Student: A methionine sits in a loop between helices at this site on a type VII secretion target from Mycolicibacterium. What suits a minibinder facing that loop and the helices beside it?

The target sequence is: MTEGDSVRIDPTVLREMANNDDAVIEKLMSARDKSSDIAAALTSYGPIMHQTKAAVNEILASRDHGYAARIAAHDTAAQELRNHANGVAEVEEVNVQELRLT

The 85-residue starting binder is: NLLEKDVKEDIKEFKQILKAAKIFKKEYKEGGDKKDKKEIKKILKVILELFLEVVKELKDPEKYVKGAKKIAEKLQKEFEKELLN

In silico complex, binder last:
């Protein structure tokens, strides 16, 4: 992580990037909830427009799978960014302690 | 990078919604006056809700790559033309 002039990376920027990933996750969860509501409504309609219903059901299935994968990817990215920020902060803390001992 | 993947998925979904709108029009035309118009209107509203949700996501400039927004606007106009006829 460090390279010569260690701690040039700003952990605050990394944490802000992770917060942005969390914000995207919240929006994706909201969209996923709406997809669930639509699916429930569609199943309550009568036995008409079968090809249209099949096309809509295909969309809803694709959305659910896609939203789950996107949420997981953003969650992983946020965790990695926070782990990186914590590592930088830890290295800086060790450097300060070593200066104190000398 | 992740946001580009998000935009690509939204564009894919938009194209699926447009396809569903075309299938709706064809199936409605084939069914004629014998279909339950109240239930057909409910199904159309589902397609419109999916469309509006995807448009909202594609037009959010804080989340997405600029090039995709212009493509989405073109597709949005195509969808509106399809349903207004």

Tutor: We can compare each mutant with the current lead, the best design so far. The structures, and every verdict of stronger, weaker or unchanged binding, are computed rather than measured.

Student: What does E53L do in the binder's second helix?

Tutor: Predicted affinity holds steady. The glutamate's salt bridge to target R63 gives way to leucine contacts with target A31 and K34, perhaps an even trade. E53 stays.

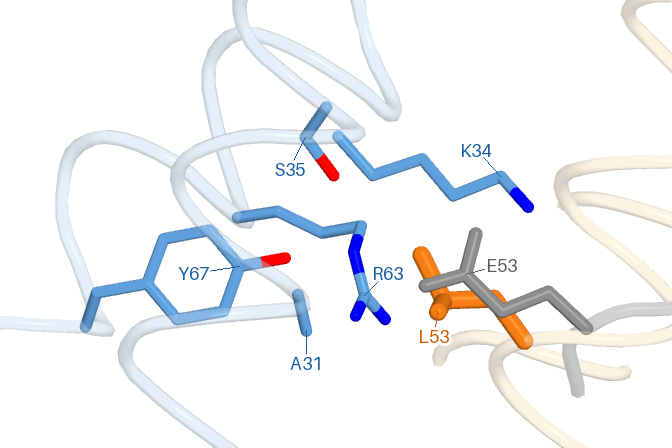
E53L, with the old side chain gray, the new one orange, and target residues including A31, K34 and R63 blue. Only one of the repeated predictions is pictured each time, with dashes for its possible hydrogen bonds; the text goes by what most predictions agree on, which may be fewer bonds.

Student: And Q16L, in the first helix?

Tutor: No real change in affinity is expected, so it is not kept. Leucine retains glutamine's contact with target I59 and adds E58. Binder K19 gains a salt bridge to that same E58, but contacts lapse elsewhere.

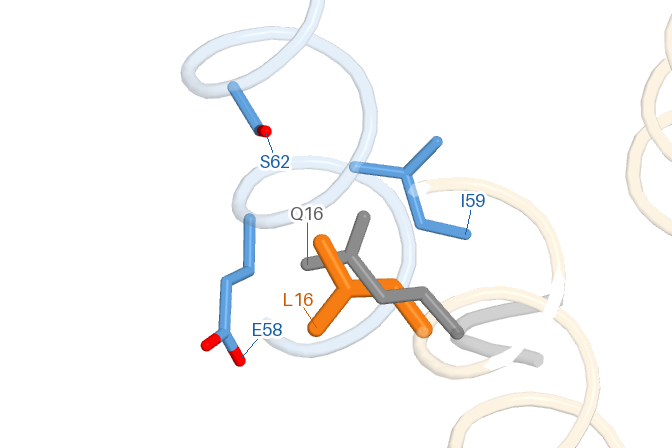
Q16L beside target E58, I59 and S62.

Student: What about I43A, in the second helix?

Tutor: Predicted affinity is about the same, and I43 stays. Isoleucine rests against target Y45, I48, M49 and K53, whereas alanine only grazes T52. The contacts don't readily explain why that loss is tolerated.

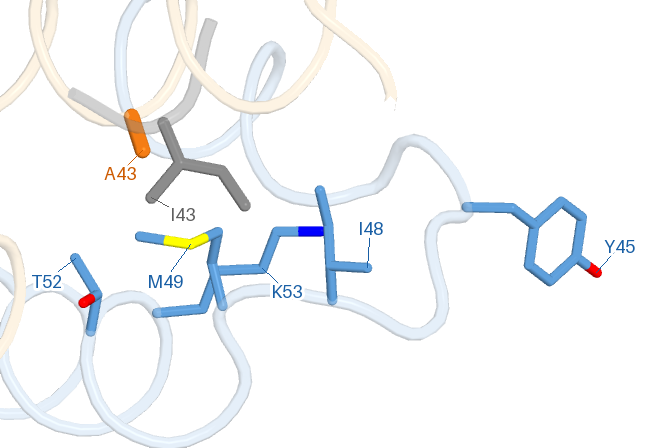
I43A among target Y45, I48, M49, T52 and K53.

Student: How does E27M fare in the first helix?

Tutor: Predicted affinity falls sharply. Glutamate hydrogen-bonds to the backbone of target H50, Q51 and T52, and to the T52 side chain. Methionine touches target M49 and T52 but makes none of those bonds. A carboxylate suits the exposed amides where a helix begins, which probably explains the loss.

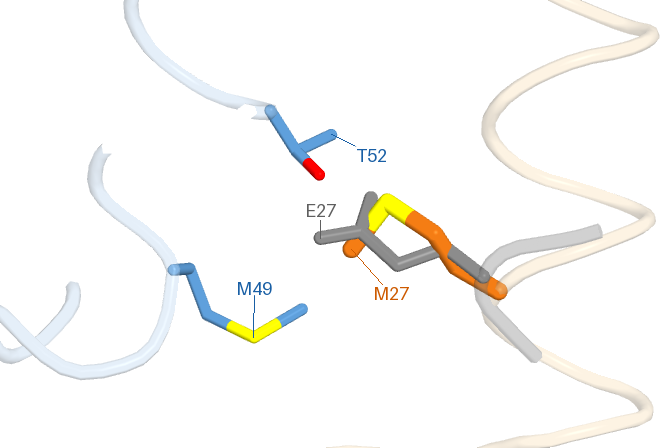
E27M near target M49 and T52, with the old binder laid onto the new pose.

Student: And I47M, in the second helix?

Tutor: It is expected to reduce affinity. Isoleucine lightly brushes target T52 and V56, while methionine presses against V56. The salt bridge to target R63 also passes from binder E53 to E57. Neither change clearly accounts for the decline.

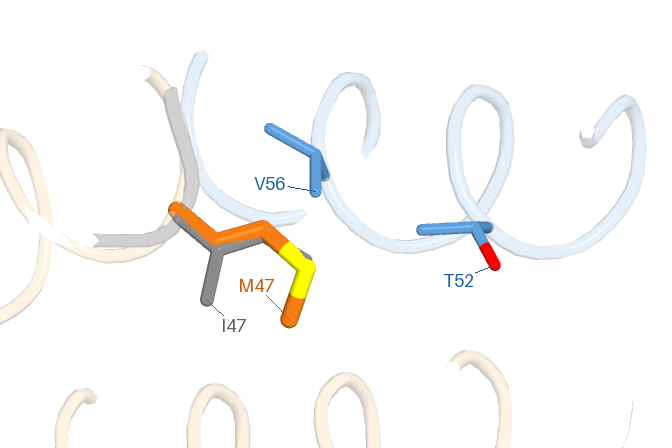
I47M beside target T52 and V56.

Student: What happens with F24V, in the first helix?

Tutor: Predicted affinity falls. Phenylalanine spans target M49 and T52, but valine reaches only T52. Binder E27 also loses its bonds to the backbone of target H50 and Q51, so the ring may help seat that neighbor.

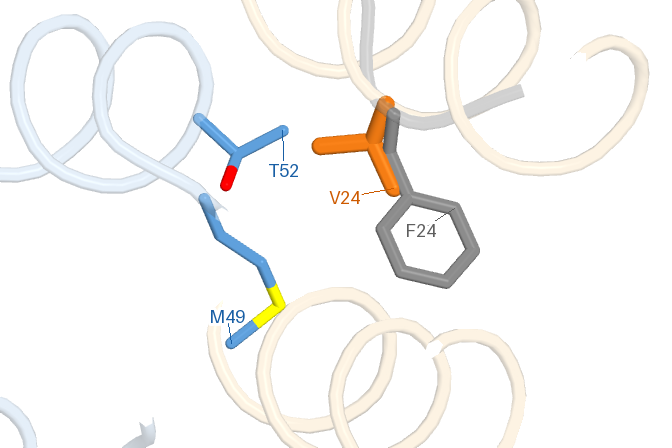
F24V facing target M49 and T52.

Student: What about E39Q, in the second helix?

Tutor: Predicted affinity rises, and this mutant becomes the current lead. Glutamate lies against target Y45 and I48, and glutamine keeps only Y45. Binder I43 meanwhile exchanges target K53 for L42. A neutral amide may suit this largely nonpolar patch better than a charge, though the contacts don't establish that.

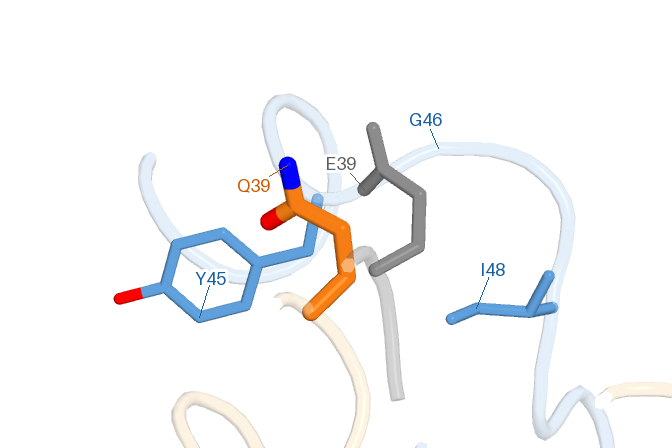
E39Q near target Y45, G46 and I48.

Student: With Q39 in place, what does E27L do?

Tutor: It is expected to reduce affinity greatly. Leucine cannot make glutamate's hydrogen bonds to target H50, Q51 and T52. That is a likely cause, but the mutant has no reliable modelled placement to inspect.

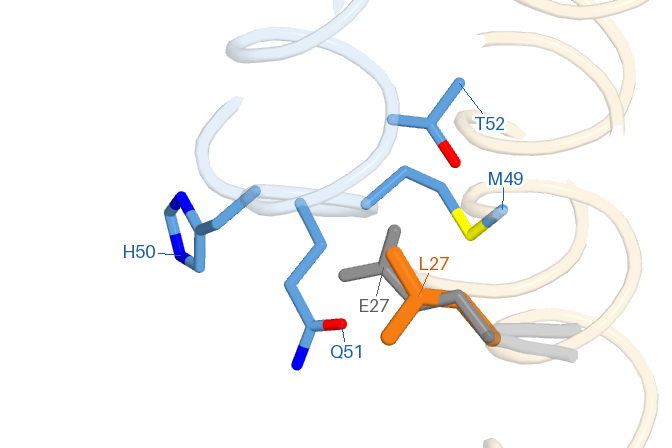
E27L laid onto the earlier design's pose, by target M49, H50, Q51 and T52.

Student: And E27M on this lead?

Tutor: Again predicted affinity falls steeply. Methionine lies against target M49 and T52 without the hydrogen bonds. New contacts from binder V46 to target I38 and binder L50 to target R63 apparently cannot compensate.

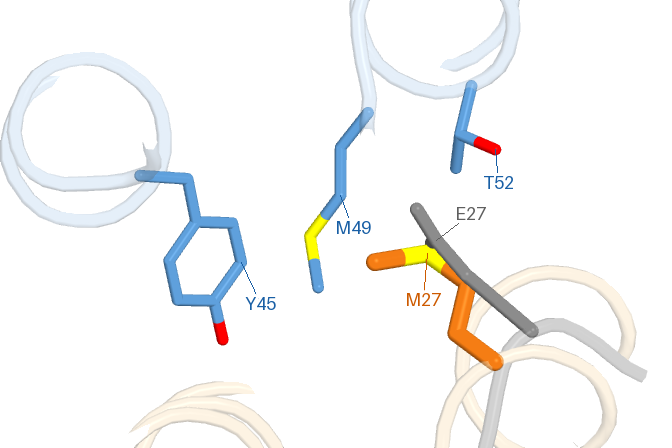
E27M near target Y45, M49 and T52, with the old binder superimposed on the new pose.

Student: What happens with F24W?

Tutor: It is expected to enhance affinity, and joins Q39 in the current lead. Tryptophan keeps phenylalanine's contacts with target M49 and T52 and adds a backbone hydrogen bond with T52. Taken with valine's result, this suggests a large aromatic fits here. The pose also shifts, bringing binder I23 against target T52, so the new bond may not be the whole reason.

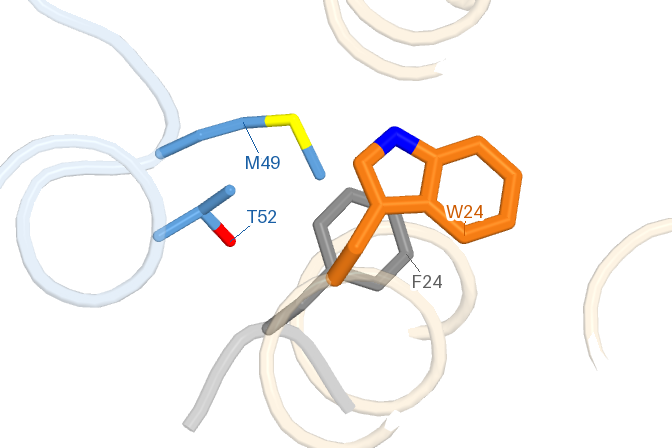
F24W facing target M49 and T52.

Student: How about L3Y, early in the first helix?

Tutor: Predicted affinity is essentially unchanged. Neither side chain makes lasting contact with the target, and L3 stays.

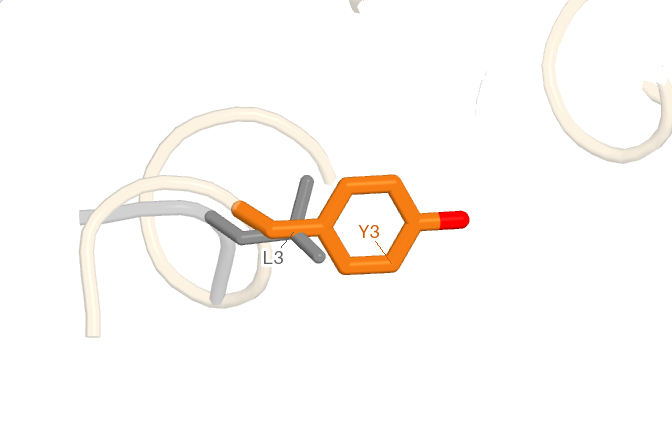
L3Y, with no target residue close enough to draw.

Student: And V46I, in the second helix?

Tutor: Expected affinity stays level, so the lead keeps valine. Both side chains merely skim target I38, and the extra carbon seems to add little.

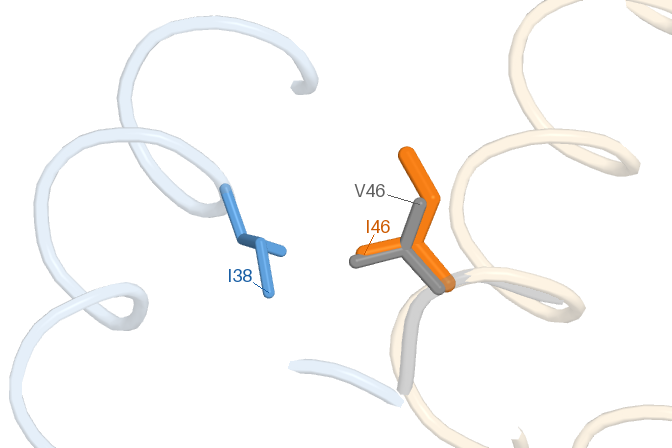
V46I beside target I38.

Student: What does E57R do, further along that helix?

Tutor: Predicted affinity rises, and R57 is carried forward with W24 and Q39. Glutamate touches target A23, V24 and K27. In a shifted pose, arginine lies along target L28 and Y67 and hydrogen-bonds to Y67. Its reach and its hydrogen-bond donors may outweigh the like charge of target R70 nearby.

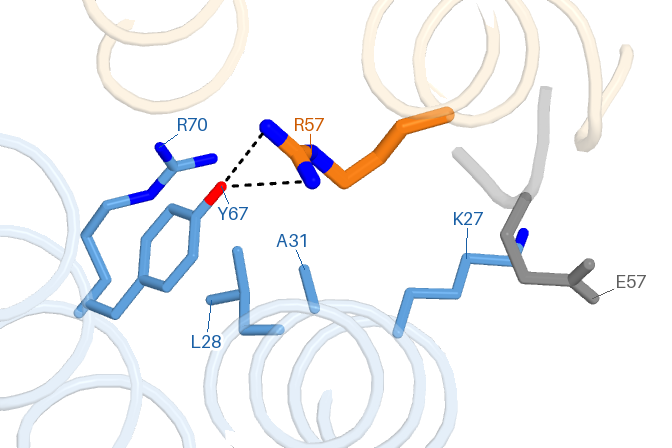
E57R near target L28, Y67 and R70, with the old binder laid onto the new pose.

Student: How does E27L fare in this background?

Tutor: There is a large fall in predicted affinity. Leucine contacts target T52, but glutamate's hydrogen bonds are gone, along with its packing against target M49 and Q51. Binder Q16 and I17 also let go of target I59.

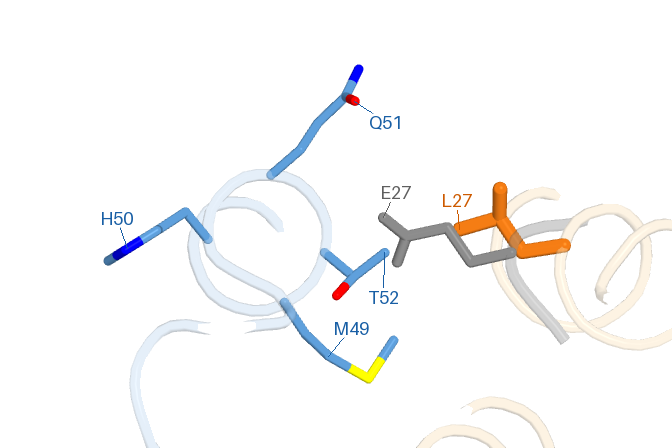
E27L by target M49, H50, Q51 and T52.

Student: And D6F, in the first helix?

Tutor: That substitution is expected to reduce affinity. Phenylalanine still touches target R70 and H74, but forfeits aspartate's salt bridge to the former and hydrogen bond to the latter. Binder L2 also loses target A73 and H74. Polar pairing seems to matter more here than bulk.

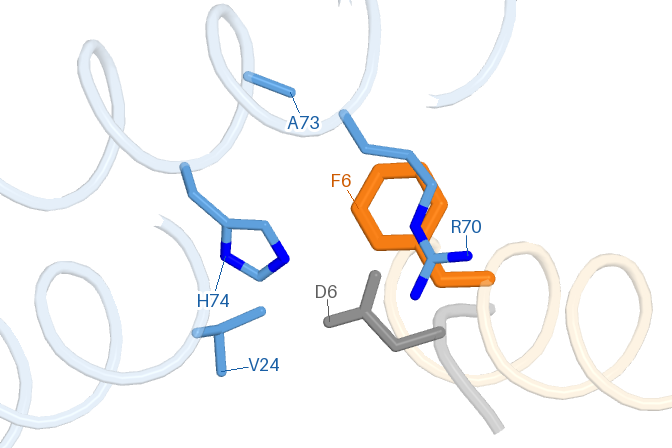
D6F near target R70, A73 and H74.

Student: What about I40A, in the second helix?

Tutor: Predicted affinity hardly moves, and I40 stays. Alanine meets target M49 as isoleucine does, so a small side chain may suffice.

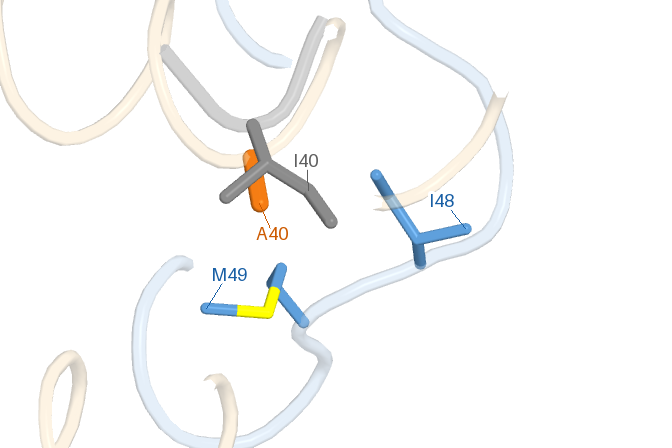
I40A beside target I48 and M49.

Student: What does E27M do alongside binder W24, Q39 and R57?

Tutor: Predicted affinity falls far below the lead's. No trustworthy pose emerges, though losing glutamate's bonds to target H50, Q51 and T52 is a plausible cause.

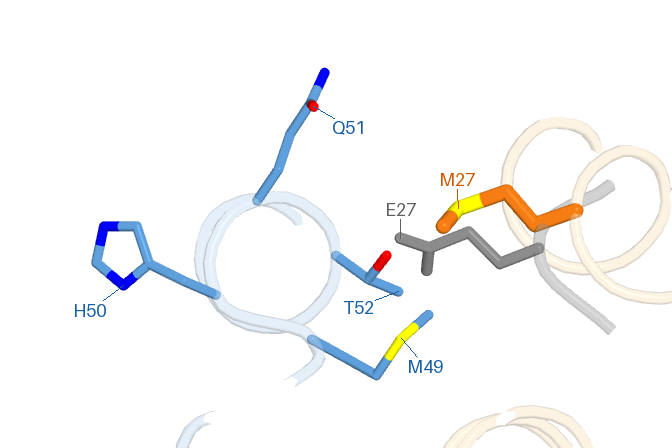
E27M by target M49, H50, Q51 and T52.

Student: And E27I?

Tutor: It too is expected to reduce affinity severely. Its placement is too uncertain to read contacts from, but isoleucine, like leucine and methionine, has nothing to replace the carboxylate.

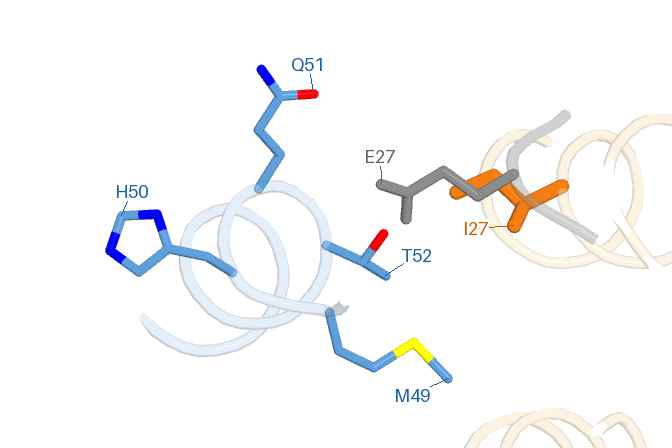
E27I by target M49, H50, Q51 and T52.

Student: Which design comes out best overall?

Tutor: The one carrying F24W, E39Q and E57R. Its predicted affinity is far above the starting design's, and its interface is modelled with confidence.

Its sequence is: NLLEKDVKEDIKEFKQILKAAKIWKKEYKEGGDKKDKKQIKKILKVILELFLEVVKRLKDPEKYVKGAKKIAEKLQKEFEKELLN

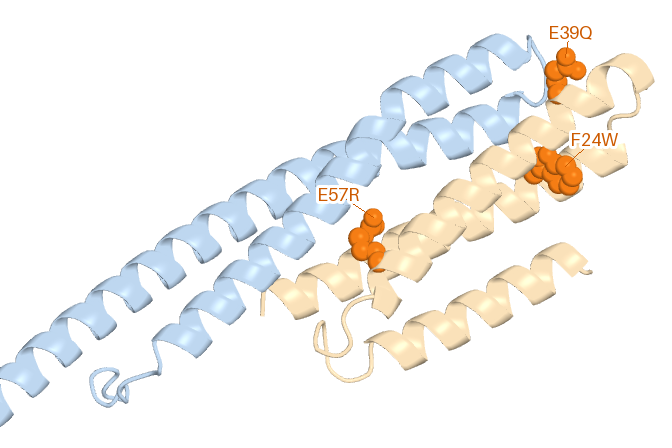
The whole final complex, with the target pale blue, the binder pale orange, and the side chains changed by F24W, E39Q and E57R as orange spheres.

Student: So what does this target want from a binder?

Tutor: Above all, the predictions favor glutamate at binder position 27, bonding to the backbone of target H50, Q51 and T52. Beside it they favor a large aromatic at 24, with tryptophan the best of those tried, against target M49 and T52. They also prefer neutral glutamine at 39 by target Y45, arginine at 57 reaching target L28 and Y67, and aspartate at 6 pairing with target R70 and H74.

Binder positions 3, 16, 40, 43, 46 and 53 each tolerate the one substitution tried, with no predicted gain. The changes to avoid are shrinking 24 to valine, putting methionine at 47, and replacing the carboxylate at 6, or especially at 27, with a hydrophobic side chain.